A binder for the Fe-S cluster assembly protein HesB faces a mixed chemical problem. The site combines strands, whose exposed backbone groups can take hydrogen-bond partners, with a neighboring helix, and its nonpolar side chains lie among serines and threonines. Covering nonpolar surface generally pays, but burying a polar group without a partner costs energy.

The target sequence is: MLTLTANAAQAIRDLTAATPEPAQSGIRISSQGEGSSSLTLTLATAPEPADEVVETEGARVYLDPVAATVLEDKSLDAGADDQGSVSFLVTEQSA

The starting design, a 65-residue minibinder, is: QIEYGKEYEIDIKKIPGIPKDAIANVQFYKLKNGLVLVLITYEYKGKIYFYYKIYTEEEAKKLLQ

Predicted starting complex, target first:
């Protein structure tokens, strides 16, 4: 199962607090569609029926089935630069 | 001009800090304070990266030009 670092959880909370509907908002990671293995990140106000839900400290990540498989052994980290940009990094879990 | 939630492929050179040979997709979302969330997904050396920055609507429109 995808895990979130404390940095990623904080970044997601900050991001979703700025949305019009923050109560169940989170980021959603999904495939780009039929015939694509690429993943994309969107803002979501609720999970889709088949989504895996990863929740840590009020931060929510919704994963479609493809993303859940691709990220099952990964960790999501985040960092901010001095230009006000926030990036998420997908890293390997320890083991 | 901007379709919020639509995936765009953009010239990666417009986004500092991203490797120049990465393939990137961008999406735009309107925030409650009138600003625009710009979400960028790229893959580099088999790793997937997600990047966001909050822009004014005018700044976000310039990324598509």
């Amino acid at each position: 199962m995808l895990t979130l670092t404390a940095n990623a959880a904080q970044a997601i909370r900050d991001l979703t607090a700025a949305t019009p509907e923050p109560a169940q908002s989170g980021i959603r990671i999904s495939s780009q569609g039929e015939g694509s293995s690429s993943l994309t990140l969107t803002l979501a106000t609720a999970p889709e029926p088949a989504d895996e839900v990863v929740e840590t400290e009020g931060a929510r990540v919704y994963l479609d089935p493809v993303a859940a498989t691709v990220l099952e052994d990964k960790s999501l980290d985040a960092g901010a630069d001095d230009q006000g940009s926030v990036s998420f990094l997908v890293t390997e879990q320890s083991a | 001009q901007i379709e919020y939630g639509k995936e765009y492929e953009i010239d990666i050179k417009k986004i500092p800090g991203i490797p120049k040979d990465a393939i990137a997709n961008v999406q735009f979302y309107k925030l409650k304070n009138g600003l625009v969330l710009v979400l960028i997904t790229y893959e580099y050396k088999g790793k997937i990266y997600f990047y966001y920055k909050i822009y004014t609507e005018e700044e976000a429109k310039k990324l598509l030009q």

All structures and binding outcomes here are computed, and none has been measured. Each step modifies the baseline, meaning the best design so far, and substitutions always refer to the binder.

## Step 1: Phe50Glu

The Phe50Glu variant's predicted affinity sinks below the baseline's. Phe50, on the binder's fourth strand, rests against target Thr40, Leu41 and Phe88 and shares a backbone hydrogen bond with Phe88. With glutamate, the binder cannot be placed reliably, plausibly because a charge is costly to bury among these largely nonpolar neighbors. Phe50 stays.

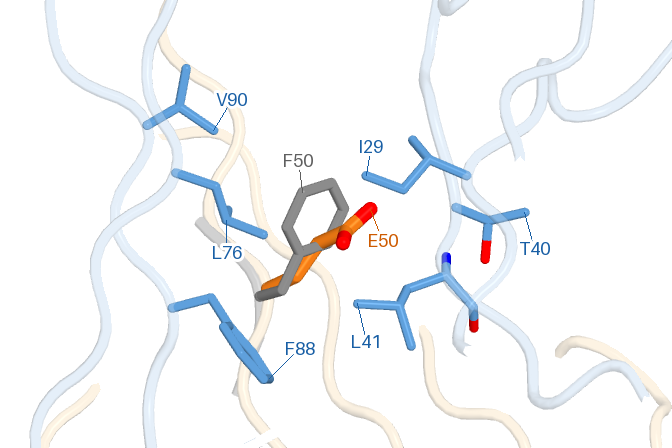
Phe50Glu laid onto the earlier design's pose, with the old side chain gray, the new one orange, and target residues including Thr40, Leu41 and Phe88 blue. Only one of the repeated predictions is pictured each time, with dashes for its possible hydrogen bonds; the discussion ignores those that don't recur across predictions.

## Step 2: Thr41Ser and Lys61Glu

This pair is predicted to be favorable for binding HesB. On the binder's third strand, Thr41 only grazes target Leu39, Thr40 and Leu41, whereas the smaller serine settles against Thr40 and hydrogen-bonds to the Leu41 backbone. Binder position 61, in a helix, has no lasting contact either way, so serine is the likelier cause, though it is not tested alone. Both substitutions carry forward.

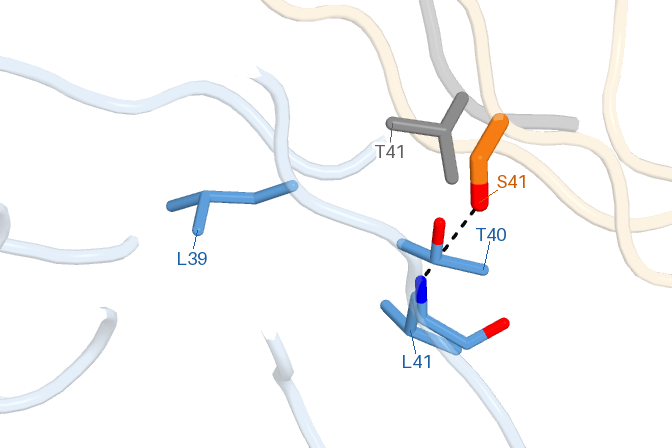
Thr41Ser beside target Leu39, Thr40 and Leu41.

## Step 3: Glu7Ala

Bearing Glu7Ala, the binder is expected to bind with about unchanged strength. Its loop residue Glu7 just brushes target Thr42, and alanine makes no consistent contact, so there seems little to lose. The baseline keeps Glu7.

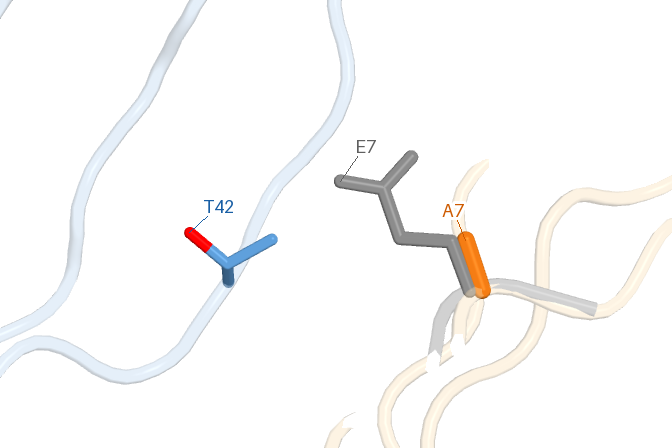
Glu7Ala near target Thr42.

## Step 4: Gln27Asn, Ile48Arg and Tyr51Ser

Against the baseline, this variant's predicted binding is a tie. Shortening Gln27, on the binder's second strand, removes its contact with target Thr42. On the fourth strand, Arg48 only skims target Ser38 and Leu39, where isoleucine packs, and Ser51 keeps target Ser87 but loses Ser85. A new hydrogen bond from binder Tyr52 to the backbone of target Ala11 may offset these losses. None of the substitutions is kept.

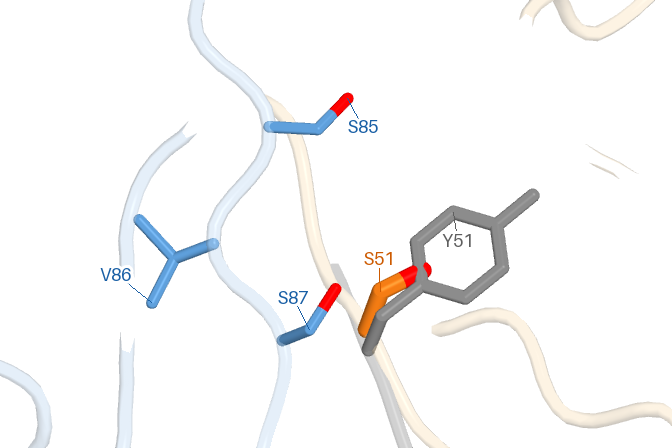
Tyr51Ser with target Ser85, Val86 and Ser87.

## Step 5: Lys53Leu

For Lys53Leu, modelled binding deteriorates relative to the baseline. Lys53, on the binder's fourth strand, lies against target Ser85 and hydrogen-bonds to the backbone of target Gln83. A leucine side chain cannot donate that bond, which may be why the variant has no dependable bound arrangement. Lys53 remains.

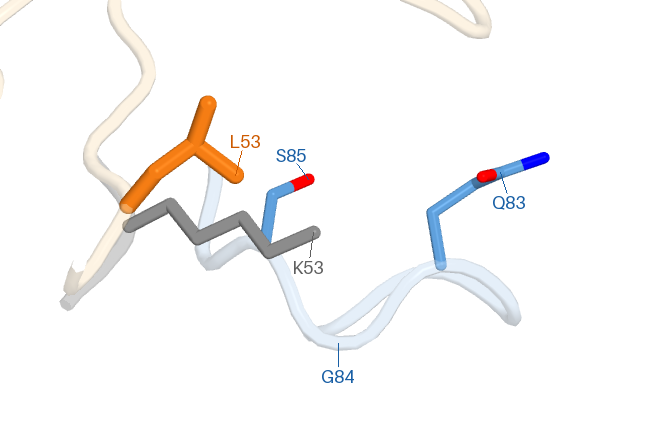
Lys53Leu with target Gln83, Gly84 and Ser85.

## Step 6: Tyr29Met, Ser41Phe and Phe50Lys

With these substitutions, computed binding comes out far weaker than the baseline's. Beforehand, binder Tyr29 touches target Leu43, Ser41 bonds to the backbone of target Leu41, and Phe50 nestles among target Ile29, Leu39, Thr40, Leu41 and Phe88. The variant yields no trustworthy complex. Charge at position 50 echoes step 1, and Phe41 may crowd the target strand, but the effects cannot be separated. All three are discarded.

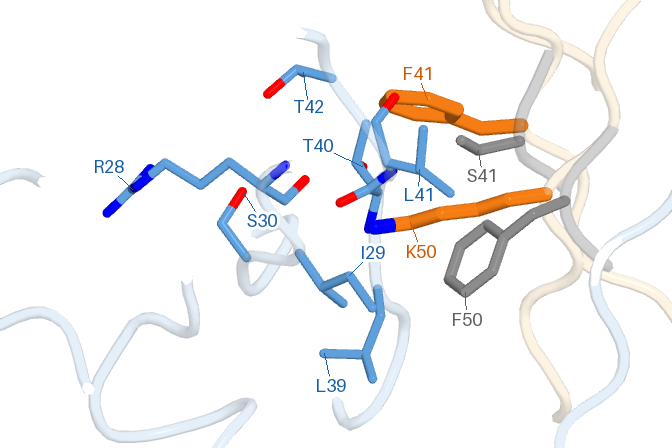
Phe50Lys and Ser41Phe laid onto the earlier design's pose, with target residues including Ile29, Leu39, Thr40 and Leu41.

## Step 7: Tyr29Arg

The Tyr29Arg variant's predicted affinity stays roughly level with the baseline's. From the binder's second strand, arginine preserves tyrosine's packing against target Leu43 and adds hydrogen bonds to target Thr42 and the Leu43 backbone. Meanwhile, binder Leu39 loses touch with target Leu41. That loss, or the cost of stripping water from arginine, may cancel the gain. Tyr29 is retained.

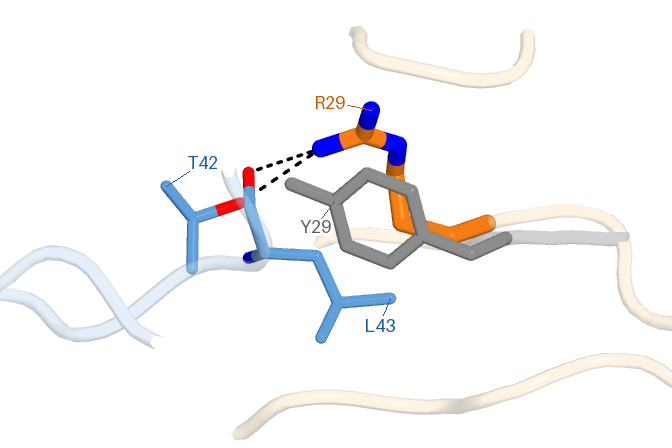
Tyr29Arg beside target Thr42 and Leu43.

## Step 8: Tyr51Phe

Tyr51Phe is computed to be favorable for binding. Without its hydroxyl, the ring still meets target Ser87 but leaves Ser85, while binder Tyr29 gains contact with target Thr19 and Pro20. The local contacts do not explain the improvement, although a small shift in how the binder sits might. Phe51 joins the baseline.

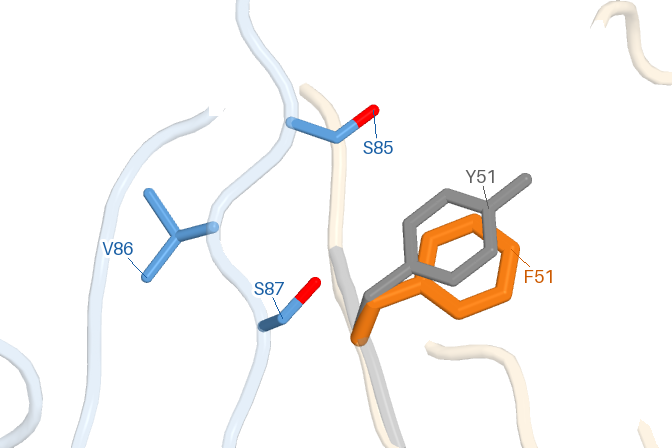
Tyr51Phe with target Ser85, Val86 and Ser87.

## Step 9: Leu37Phe and Leu39Ile

Carrying this pair, the binder is predicted to bind much less strongly. Both leucines sit on its third strand, Leu37 against target Leu15 and Leu39 against target Leu41 and Thr42. The variant has no convincing placement. Since both replacements are hydrophobic, shape is the likely problem: phenylalanine is bulkier, and isoleucine branches closer to the backbone. Either could be responsible, and neither is kept.

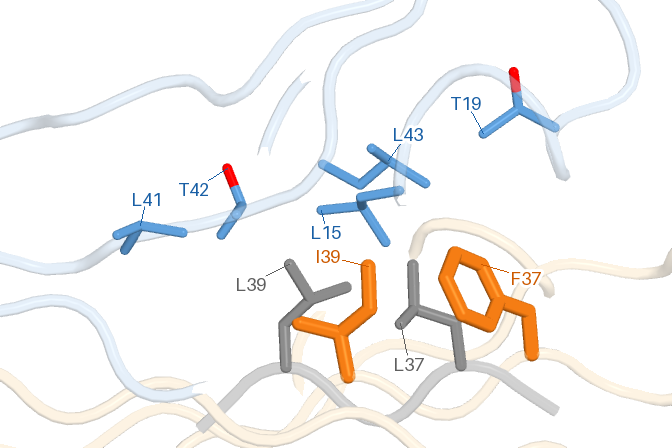
Leu39Ile and Leu37Phe with target residues including Leu15, Leu41 and Thr42.

## Step 10: Ile18Tyr, Tyr29Phe and Tyr44Asp

Between this variant and the baseline, the predicted advantage goes to the baseline. Binder Phe29 holds on to target Leu43 but loses tyrosine's contacts with Thr19 and Pro20, and packing elsewhere against target Thr40 and Thr42 thins. Binder positions 18, in a loop, and 44, on the third strand, have no stable contact before or after. The set is dropped.

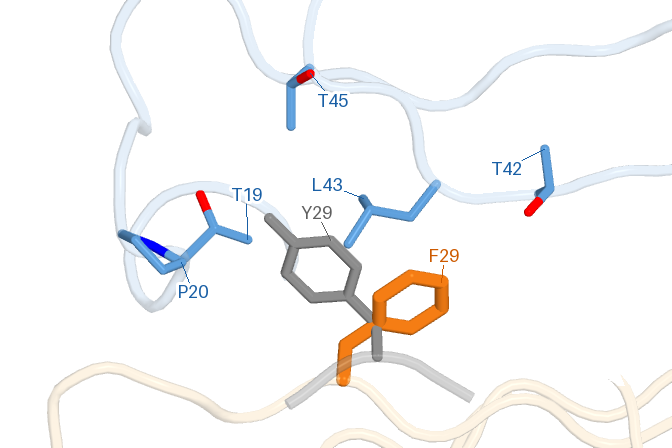
Tyr29Phe with target Thr19, Pro20, Thr42, Leu43 and Thr45.

## Step 11: Ile18Tyr and Tyr29Phe

For this pair, modelled binding also deteriorates relative to the baseline, so a decline does not require Tyr44Asp. Binder Tyr18 now hydrogen-bonds to target Asp81 and Ser85, which an isoleucine side chain cannot do. However, Phe29 again loses target Thr19 and Pro20, and binder Gln27 loses a hydrogen bond to the backbone of target Leu43. The new bonds apparently fail to compensate, and the baseline stands.

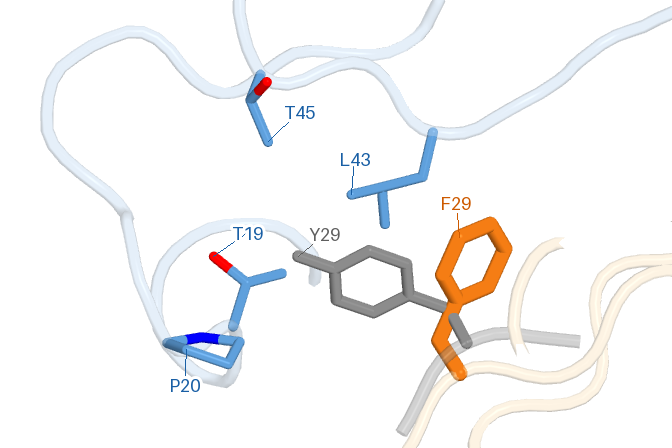
Tyr29Phe with target Thr19, Pro20, Leu43 and Thr45.

## Step 12: Gln27Ser

With Gln27Ser, predicted binding comes out stronger than the baseline's. Glutamine lies against target Thr42 and bonds to the Leu43 backbone, while serine hardly reaches the target. Binder Tyr29 takes over bonding to that backbone, leaving target Thr19 and Pro20, and binder Leu39 gains contact with Leu43. A shorter side chain may thus let its neighbors fit better. Ser27 carries forward.

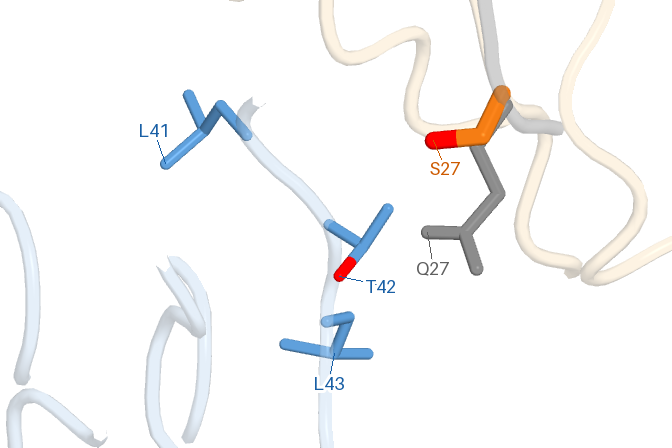
Gln27Ser beside target Leu41, Thr42 and Leu43.

## Step 13: Asn25Glu and Tyr29Phe

This variant's computed affinity sinks far below the baseline's. Asn25, on the binder's second strand, rests on target Thr40, whereas the longer, charged glutamate meets target Gln32 instead. Phe29 still touches target Leu43 but lacks the hydroxyl to bond with its backbone. Both changes could contribute, and neither is adopted.

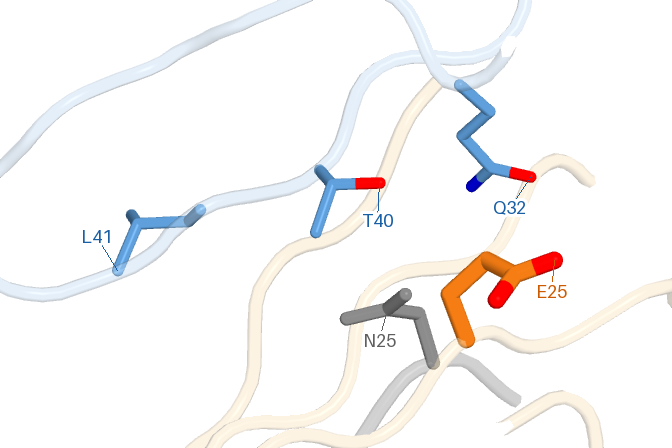
Asn25Glu with target Gln32, Thr40 and Leu41.

## Step 14: Tyr29Phe

Alone, Tyr29Phe is predicted to be unfavorable. Packing against target Leu43 survives while the hydrogen bond to its backbone disappears, suggesting that the hydroxyl matters in this baseline. The decline is smaller than in step 13, which implies that Asn25Glu adds harm there. Tyr29 stays.

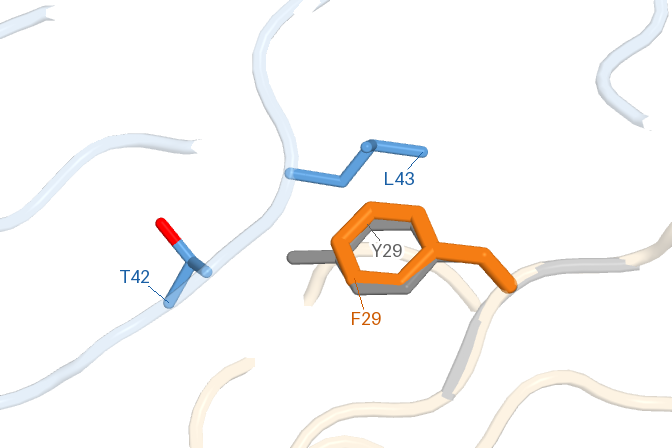
Tyr29Phe beside target Thr42 and Leu43.

## Step 15: Gln1Ser, Glu7Leu and Leu37Ala

Bearing these substitutions, the binder is expected to bind more strongly. Its Leu7 leans on target Thr40, whereas Glu7 meets Thr42. Ala37 keeps only a trace of leucine's contact with target Leu15, and binder Tyr52 gains a hydrogen bond to the backbone of target Ala11. Position 1 has no persistent contact in either form. Less bulk beside the target helix may ease the fit, but no substitution is isolated. All three are kept.

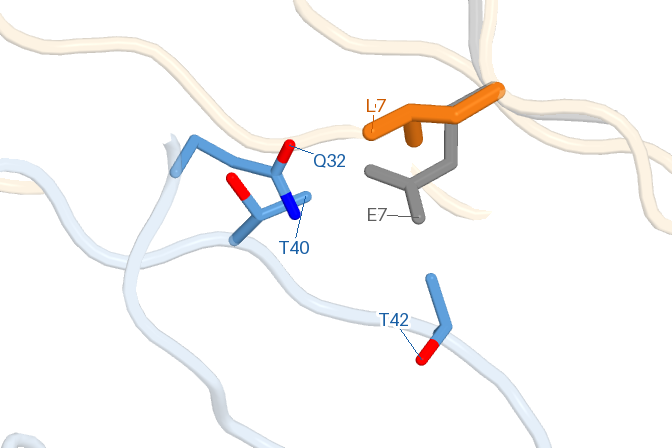
Glu7Leu with target Gln32, Thr40 and Thr42.

## Step 16: Ile18Tyr, Tyr29Phe and Leu39Met

Against the baseline, the predicted advantage goes to this variant. Flexible Met39 retains leucine's contacts with target Leu41, Thr42 and Leu43 and also reaches Leu15. Phe29 gives up the hydrogen bond to target Leu43 but spreads across Thr19, Pro20, Leu43 and Thr45, and Tyr18 bonds to target Asp81 and Ser85.

Ile18Tyr and Tyr29Phe lose together in step 11, so context evidently matters. Methionine may fill room left by Leu37Ala, but other binder positions have changed too, and it cannot take sole credit. All three substitutions carry forward.

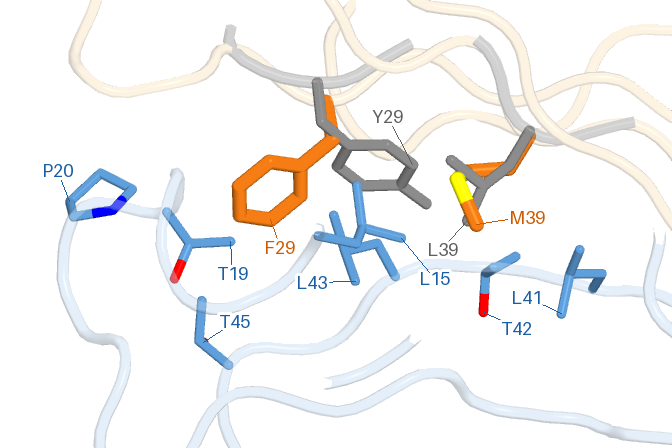
Leu39Met and Tyr29Phe with target residues including Leu15, Thr19, Pro20, Leu43 and Thr45.

## The final design

The step 16 variant is the best overall, with predicted binding far stronger than the starting design's and a confidently modelled interface.

Its sequence is: SIEYGKLYEIDIKKIPGYPKDAIANVSFFKLKNGLVAVMISYEYKGKIYFFYKIYTEEEAEKLLQ

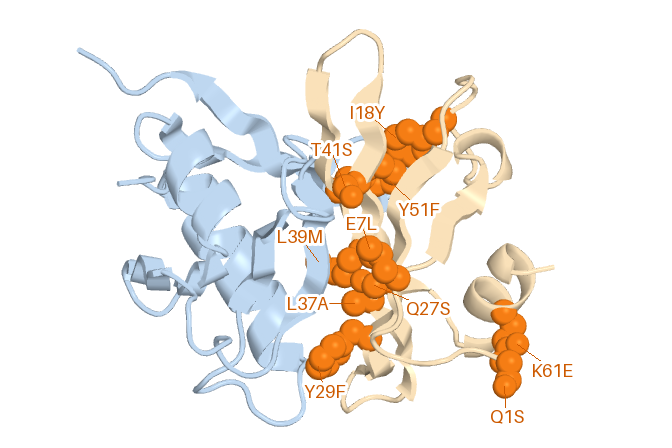
The whole final complex, with the target pale blue, the binder pale orange, and side chains that differ from the start as orange spheres.

## What HesB wants from a binder

The predictions favor a binder strand that pairs with the target's backbone, Phe50 with target Phe88 and Tyr52 with target Val86, while both rings cover nonpolar surface. Along that strand they favor phenylalanine over tyrosine at position 51, and a hydrogen-bond donor such as lysine at 53. Binder Leu31 and Lys32 hold the end of the target helix around Ala18, although they, like Tyr52, are never varied.

Facing target Thr40 to Leu43, the predictions favor small polar binder residues, Asn25, Ser27 and Ser41, around a hydrophobic side chain at 39. The best combination joins Met39 with a small Ala37, nonpolar Leu7 and Phe29, and a Tyr18 that reaches target Asp81 and Ser85. Binder position 29 depends on its neighbors: arginine matches tyrosine in one setting, and phenylalanine appears in a winner only in the final combination.

The predictions disfavor charge at binder position 50, leucine at 53, glutamate at 25 alongside Phe29, and the pairing of Phe37 with Ile39. They also caution against adding hydrogen bonds at the expense of packing elsewhere.